The target was a LysR family transcriptional regulator from Bacteroidota, possibly a single domain of it. Its site comprised a loop, neighbouring strands and flanking helices.

Target sequence: MTAKQDLTGPVLSVRGRFWINIEGVSRLGKGKIELLEKIRDAGTLLKAAAELNIPYRQAWSKVQSMNKLQDYPVVVLRHGGKDRGSARVTEFGNNLINAFRIIESNLEKFLEDQASILEFPREETPEDQGR

Starting nanobody (VHH) sequence: QVQLQESGGGLVQTGGSLRLSCKASGRTSSIIIMAWSRQAPGKQREFVASINLNRGSTYYSGSVKGRFTVSRDNAKETVYLQMNDLKPEDSAVYYCAAFGSPKDSGGYLLYEYWGRGTQVTVSS

Modelled complex:
């Protein structure tokens, strides 16, 4: 393999973050979305917290914050489970996950397209001029 | 524990109106949010509308916004769904839901309770 990348200076890239605002005071960012996805997959808040390697109380606090500012809950508990019961992501919660991931994907594509703005003209190197 | 009983379903012509009611009984003081969902044959249950019993704020799915209105009585034991300009795609079993937090659960870890549903059929 002897192919050389033409005209590459330092690799520059664009990164970004975003969140969905809930009622102006709460933010639904990637961390909370990941918690929702783990709850959906694991079926309990305890298992979701373990999979994310966070304390159960922290996961509990995140769920409370997401439910507190909503006119419809994001996560609910169900009867008939263990002491803490099973947990379910509601239809609204799933809609938030889906919306977030679509917006995230669109933002990533947009930022990749914008990265061409960082392609600067080729510069001369001292090695081209002599030893 | 909370029990929910829906009523008011029936057959109605396209463009018509129906008003659904949901009566809550049992530990109703623990309820924070009440909501309506619906399920047509062969489809997943979908959210329709909700009301926060403490704030009175409401939320609607896009498919019903502007046509449906959710409201509650003064006692916070009954919620209503006023359905106007009904379309055949609104035909479904409508379920009432309540989401409540027992006193010792620390607020918004909410248990869900569901009614048995009431059929709404919109004919062309």
């Amino acid at each position: 393999m002897t192919a050389k990348q033409d005209l590459t200076g330092p690799v520059l890239s664009v990164r970004g973050r975003f969140w969905i605002n809930i009622e102006g005071v709460s933010r639904l960012g990637k961390g909370k979305i990941e918690l929702l996805e783990k709850i959906r997959d694991a079926g309990t808040l305890l298992k979701a917290a373990a999979e994310l390697n966070i304390p159960y109380r922290q996961a509990w606090s995140k769920v409370q914050s997401m439910n507190k500012l909503q006119d419809y809950p994001v996560v609910v508990l169900r009867h008939g489970g263990k002491d803490r019961g099973s947990a379910r992501v509601t239809e609204f919660g799933n809609n938030l996950i889906n919306a977030f991931r679509i917006i995230e994907s669109n933002l990533e594509k947009f930022l990749e397209d914008q990265a061409s703005i960082l392609e600067f003209p080729r510069e001369e190197t001292p090695e081209d001029q002599g030893r | 524990q909370v029990q929910l009983q829906e009523s008011g379903g029936g057959l109605v012509q396209t463009g018509g109106s129906l008003r659904l009611s949901c009566k809550a009984s049992g530990r109703t003081s623990s309820i924070i949010i009440m909501a309506w969902s619906r399920q047509a044959p062969g489809k997943q249950r979908e959210f329709v509308a909700s009301i926060n019993l403490n704030r009175g704020s409401t939320y609607y799915s896009g498919s019903v916004k502007g046509r449906f209105t959710v409201s509650r009585d003064n006692a916070k034991e009954t919620v209503y769904l006023q359905m106007n300009d009904l379309k055949p795609e609104d035909s479904a079993v409508y379920y009432c839901a309540a989401f409540g937090s027992p006193k010792d659960s620390g607020g918004y870890l909410l248990y869900e309770y569901w009614g048995r549903g009431t059929q709404v059929t919109v004919s062309s």

All structures and binding outcomes here were predicted computationally, not measured. Numbering is sequential along each chain, rather than by an antibody scheme. Every substitution was made in the binder's parent sequence, meaning the best design so far.

## Trial 1

The substitutions were serine 50 to glycine, phenylalanine 99 to valine and tyrosine 111 to tryptophan. Ser50 in CDR2 had hydrogen-bonded to the target's Asp71 backbone. In CDR3, Phe99 had contacted target Tyr72, Pro73 and Val76, while Tyr111 lay along target Leu77 to His79. Predicted affinity fell sharply. No reliable pose emerged to show why.

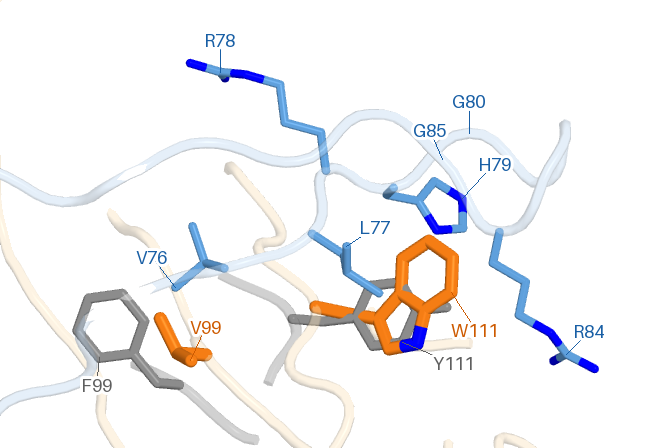
Tyrosine 111 to tryptophan and phenylalanine 99 to valine (old side chains gray, new orange), with target residues including Val76 to His79 in blue. In every panel, a dashed line is a polar contact in that particular model; only those that persist from model to model count as bonds in the text.

## Trial 2

This trial combined threonine 58 to tyrosine, tyrosine 108 to histidine and leucine 109 to serine. Thr58 had grazed target Asp71. In CDR3, Tyr108 had contacted target Gln64, Asn67 and Lys68, and Leu109 target Trp60 and Val63. The variant's predicted binding was weaker than the parent sequence's. His108 met target Trp60 and Ser109 hydrogen-bonded to target His79, which perhaps did not repay the lost packing.

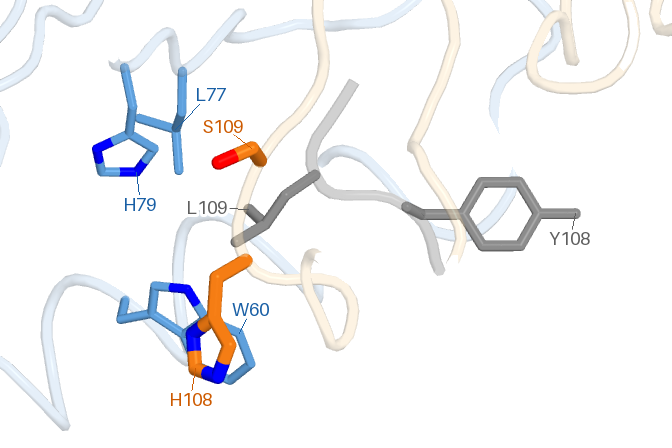
Tyrosine 108 to histidine and leucine 109 to serine near target Trp60, Leu77 and His79, with the old binder overlaid on the new pose.

## Trial 3

Leucine 110 to lysine accompanied tyrosine 111 to tryptophan. Leu110 had rested against target Pro73 and paired backbones with target Leu77, which Tyr111 also touched. Following these changes, the binder was predicted to bind far more weakly. Its placement was uncertain, but a charge may have suited this nonpolar patch poorly.

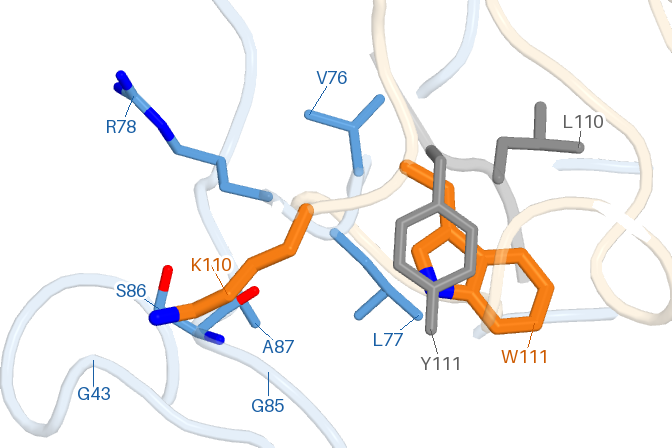
Leucine 110 to lysine and tyrosine 111 to tryptophan, overlaid on the earlier pose near target Val76 to Arg78.

## Trial 4

Isoleucine 33 to tyrosine altered a CDR1 contact with target Asp71 and Tyr72, and glycine 106 to threonine replaced a residue whose backbone hydrogen-bonded to target Gln64. The pair weakened predicted binding. Without a dependable pose, crowding by the larger side chains remained a guess.

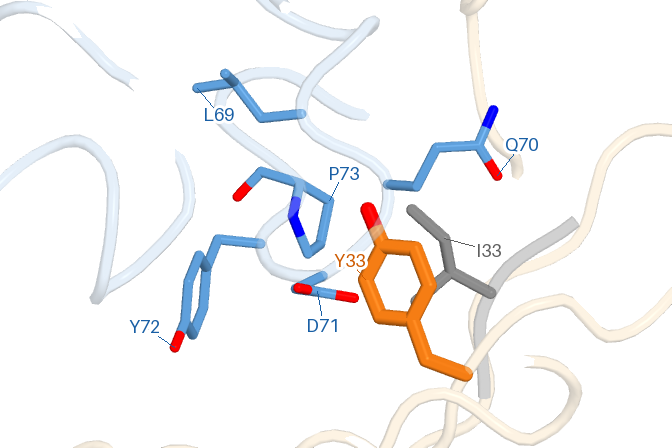
Isoleucine 33 to tyrosine beside target Leu69 to Pro73.

## Trial 5

The substitutions were arginine 55 to lysine, glycine 107 to alanine and leucine 109 to proline. Arg55 had formed a salt bridge with target Asp71, Gly107 had brushed target Gln64, and Leu109 had contacted target Trp60 and Val63. Predicted affinity was essentially unchanged, and the parent sequence stayed. Lys55 kept the bridge, suggesting that either positive side chain could serve. Pro109 met target Trp60 and Leu77, while hydrogen bonds from binder Ser50 and Tyr108 disappeared.

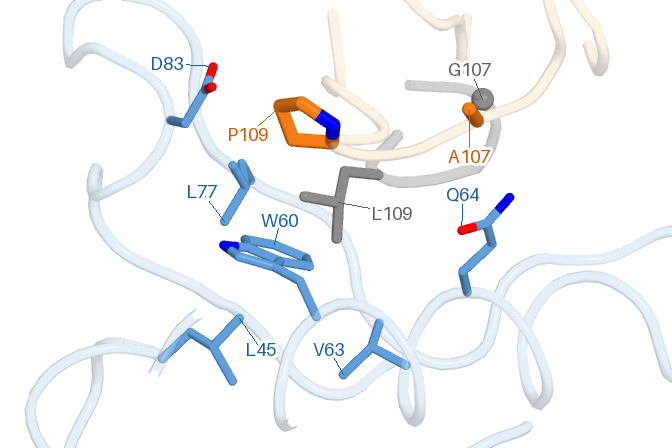
Leucine 109 to proline and glycine 107 to alanine near target Trp60, Val63, Gln64 and Leu77.

## Trial 6

Serine 50 to asparagine came with tyrosine 111 to arginine and tyrosine 113 to tryptophan. Ser50 had touched target Asp71 and Tyr72, and both tyrosines target His79. This variant's computed binding was far weaker than the parent sequence's. No trustworthy pose was available to explain it.

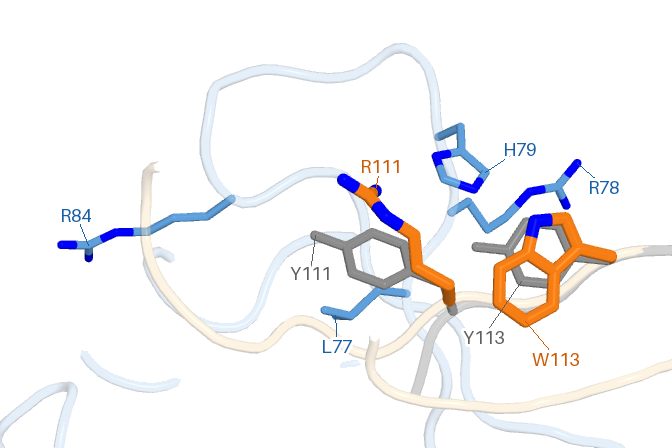
Tyrosine 111 to arginine and tyrosine 113 to tryptophan, overlaid on the earlier pose near target Leu77 to His79.

## Trial 7

Three aromatics changed: tyrosine 59 to tryptophan, phenylalanine 99 to valine and tyrosine 108 to methionine. Their respective target partners had included Phe92, Tyr72 and Gln64. Afterwards, the binder was expected to bind much more weakly. The pose was unresolved, though removing the rings at 99 and 108 plausibly cost packing.

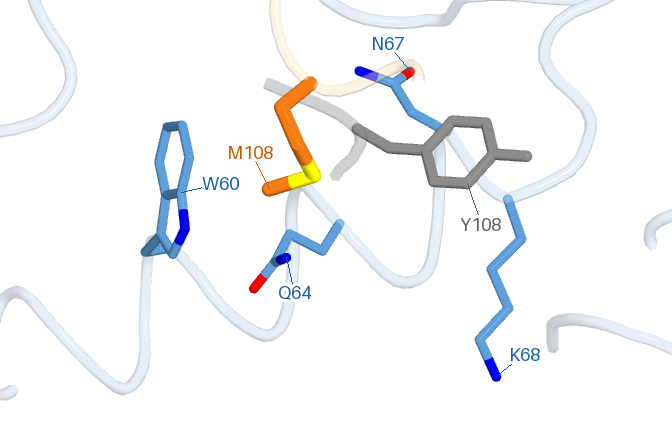
Tyrosine 108 to methionine near target Trp60, Gln64, Asn67 and Lys68.

## Trial 8

Serine 50, tyrosine 59 and glycine 106 were each changed to arginine. Their respective target partners had included Asp71, Phe92 and Gln64. The substitutions greatly weakened predicted binding. The binder could not be placed reliably; long, charged side chains may have fitted poorly beside the target's aromatic rings.

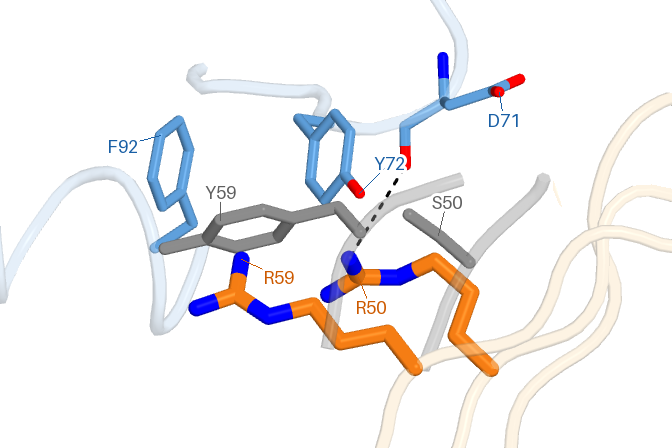
Serine 50 to arginine and tyrosine 59 to arginine near target Asp71, Tyr72 and Phe92.

## Trial 9

Isoleucine 32 to lysine accompanied phenylalanine 99 to tyrosine. Ile32 in CDR1 had made no lasting contact, whereas Phe99 had lain against target Tyr72, Pro73 and Val76. Predicted affinity improved, and both substitutions entered the parent sequence.

Tyr99 kept the ring's packing and added a hydrogen bond to target Tyr72. Binder Asn52 gained one to the target's Gln70 backbone, and binder Arg55 reached target Leu69. The added hydroxyl offered a plausible explanation, since Lys32 made no steady contact, but neither substitution was tested alone.

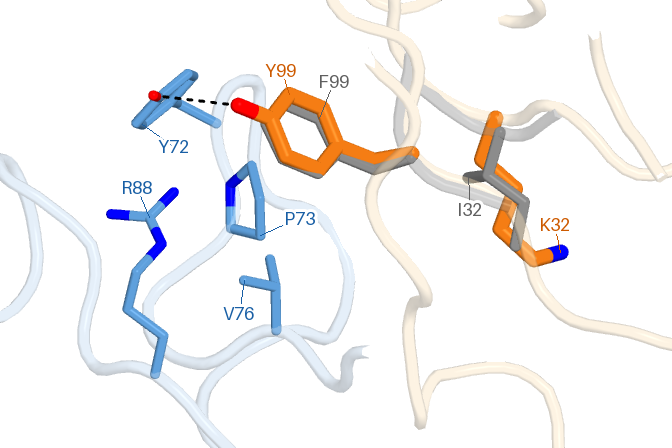
Phenylalanine 99 to tyrosine and isoleucine 32 to lysine, with target Tyr72, Pro73, Val76 and Arg88.

## Trial 10

The substitutions were asparagine 52 to aspartate, leucine 110 to phenylalanine and tyrosine 113 to phenylalanine. Asn52 and Tyr113 had hydrogen-bonded to target Gln70 and His79 respectively, and Leu110 had contacted target Asn67, Pro73 and Leu77. The variant's modelled binding was far weaker than the parent sequence's. No convincing pose emerged. Lost hydrogen-bond donors or repulsion from target Asp71 were possible causes.

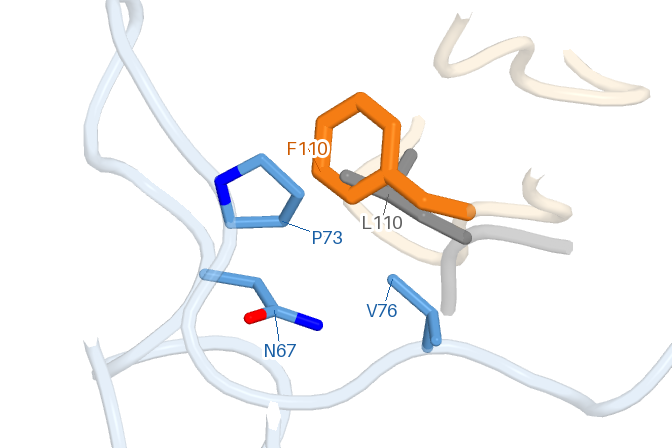
Leucine 110 to phenylalanine near target Asn67, Pro73 and Val76.

## Trial 11

This trial combined tyrosine 99 to tryptophan, leucine 110 to tryptophan and tyrosine 111 to isoleucine. Together, the old residues had covered target Asn67, Tyr72, Pro73 and Val76 to His79. Following the changes, the binder was predicted to bind far more weakly. Trp99 retained only target Pro73, Trp110 lost the backbone pairing with target Leu77, and Ile111 disengaged. The bulky indoles may have pushed CDR3 off the target strand.

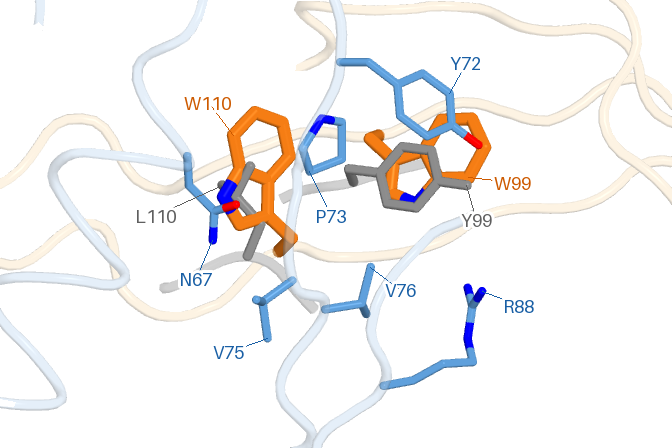
Leucine 110 to tryptophan and tyrosine 99 to tryptophan near target Asn67, Tyr72, Pro73 and Val76.

## Trial 12

Alanine 35 to leucine came with serine 50 to valine and tyrosine 111 to histidine. Ala35 and Ser50 had touched target Tyr72, Ser50 also bonding to the target's Asp71 backbone, and Tyr111 had lined target Leu77 to His79. The combination improved predicted binding and became the parent sequence.

The pose shifted. Val50 sat against target Tyr72, Leu35 skimmed target Pro73 and Phe92, and His111 had no stable partner. Binder framework residue Phe47 left target Tyr72 for Glu91, Phe92 and Asn95. This new helix packing may have outweighed the hydrogen bonds lost at binder positions 50 and 99, though no single substitution could be credited.

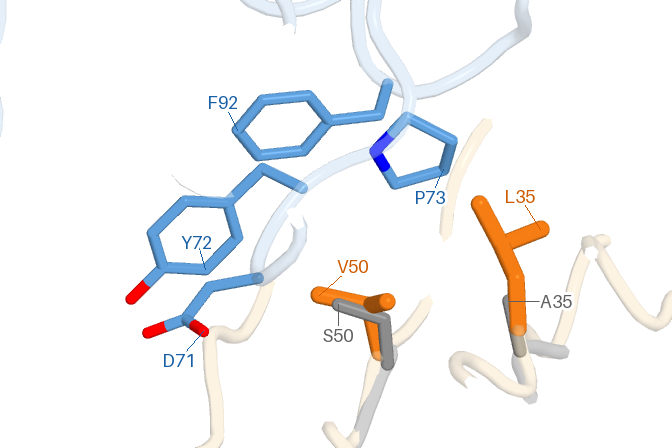
Serine 50 to valine and alanine 35 to leucine near target Asp71, Tyr72, Pro73 and Phe92, with the old binder overlaid on the new pose.

## Trial 13

Leucine 109 to tyrosine and leucine 110 to methionine replaced residues that now only grazed target Leu77. Predicted affinity was about the same, so neither was kept. Tyr109 contacted target Leu77 to His79, and Met110 target Pro73 and Val76. Why the extra packing brought no gain was unclear.

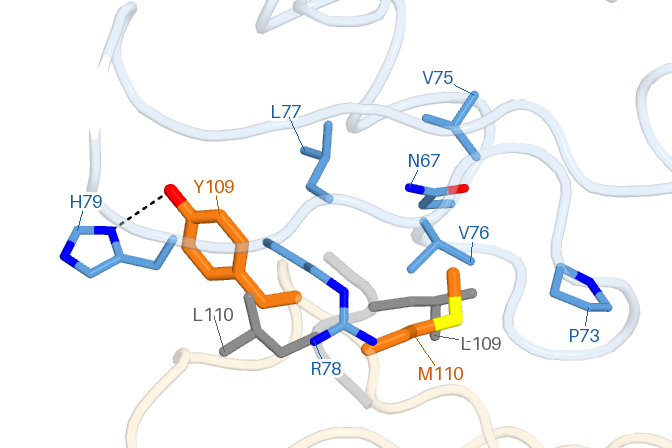
Leucine 109 to tyrosine and leucine 110 to methionine near target Pro73 and Val76 to His79.

## Trial 14

The substitutions were lysine 32 to tyrosine, isoleucine 33 to tyrosine and asparagine 52 to arginine. Lys32 had brushed target Gln70, Ile33 had spanned target Gln70 to Pro73, and Asn52 had hydrogen-bonded to target Gln70 and Asp71. This variant's predicted binding was much weaker than the parent sequence's. Tyr32 had no steady partner. Tyr33 and Arg52 both bonded to the target's Gln70 backbone, but Arg52 lost Asp71, suggesting that smaller residues fitted this loop better.

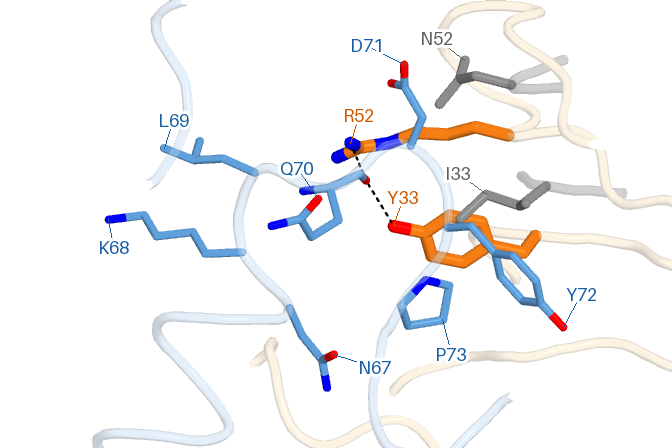
Isoleucine 33 to tyrosine and asparagine 52 to arginine beside target Asn67 to Pro73.

## Trial 15

Arginine 55 to leucine came with tyrosine 59 to arginine and tyrosine 108 to phenylalanine. Arg55 had paired with target Asp71, Tyr59 had contacted target Tyr72 and Phe92, and Tyr108 target Trp60 and Gln64. Afterwards, the binder was predicted to bind far more weakly. The pose was uncertain, but losing a salt bridge and aromatic packing could have contributed.

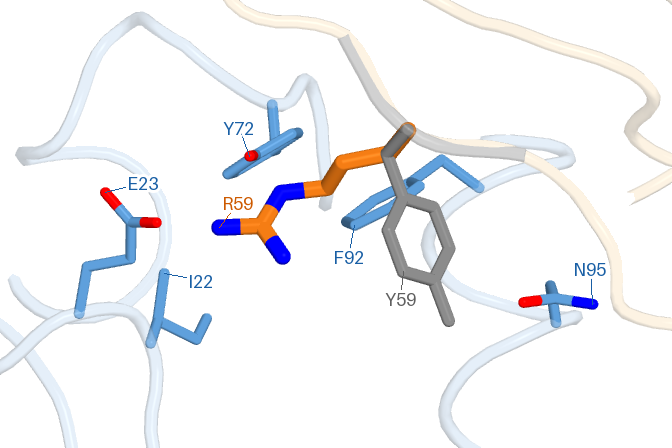
Tyrosine 59 to arginine, overlaid on the earlier pose near target Tyr72, Phe92 and Asn95.

## What the predictions favored

Best sequence overall: QVQLQESGGGLVQTGGSLRLSCKASGRTSSIKIMLWSRQAPGKQREFVAVINLNRGSTYYSGSVKGRFTVSRDNAKETVYLQMNDLKPEDSAVYYCAAYGSPKDSGGYLLHEYWGRGTQVTVSS

This design carried isoleucine 32 to lysine, alanine 35 to leucine, serine 50 to valine, phenylalanine 99 to tyrosine and tyrosine 111 to histidine. Its predicted binding was far better than the starting design's, with moderate confidence in the interface.

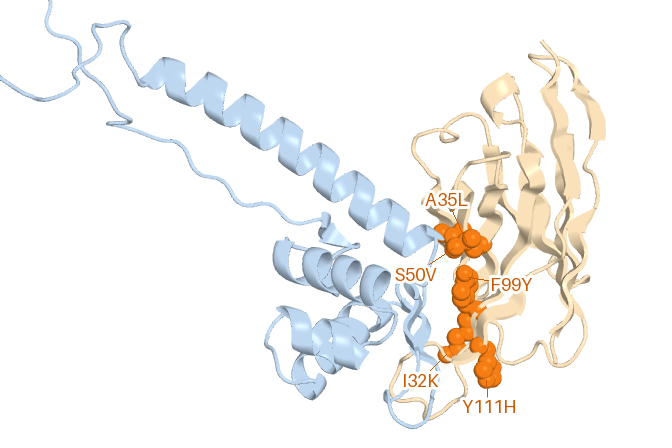
The final complex, with the target pale blue, the binder pale orange and substituted side chains as orange spheres.

The predictions favored a close fit around the target's Gln70 to Pro73 loop. On the binder, that meant aliphatic Ile33 and Val50, aromatic Tyr59 and Tyr99, and, facing target Asp71, hydrogen-bonding Asn52 and Ser57 with a positive charge at 55. Further out, binder Phe47 and Tyr108 laid rings against the target helices. Binder Glu112, never varied, formed salt bridges with target Arg78 and Arg88. Position 109 tolerated proline or tyrosine.

The predictions disfavored binders with tyrosine at 33, arginine at 50, 52 or 59, valine or tryptophan at 99, lysine or aromatics at 110, or replacements of Gly106, Tyr108 or Tyr113. Because substitutions always came in groups, each of these preferences remained an inference.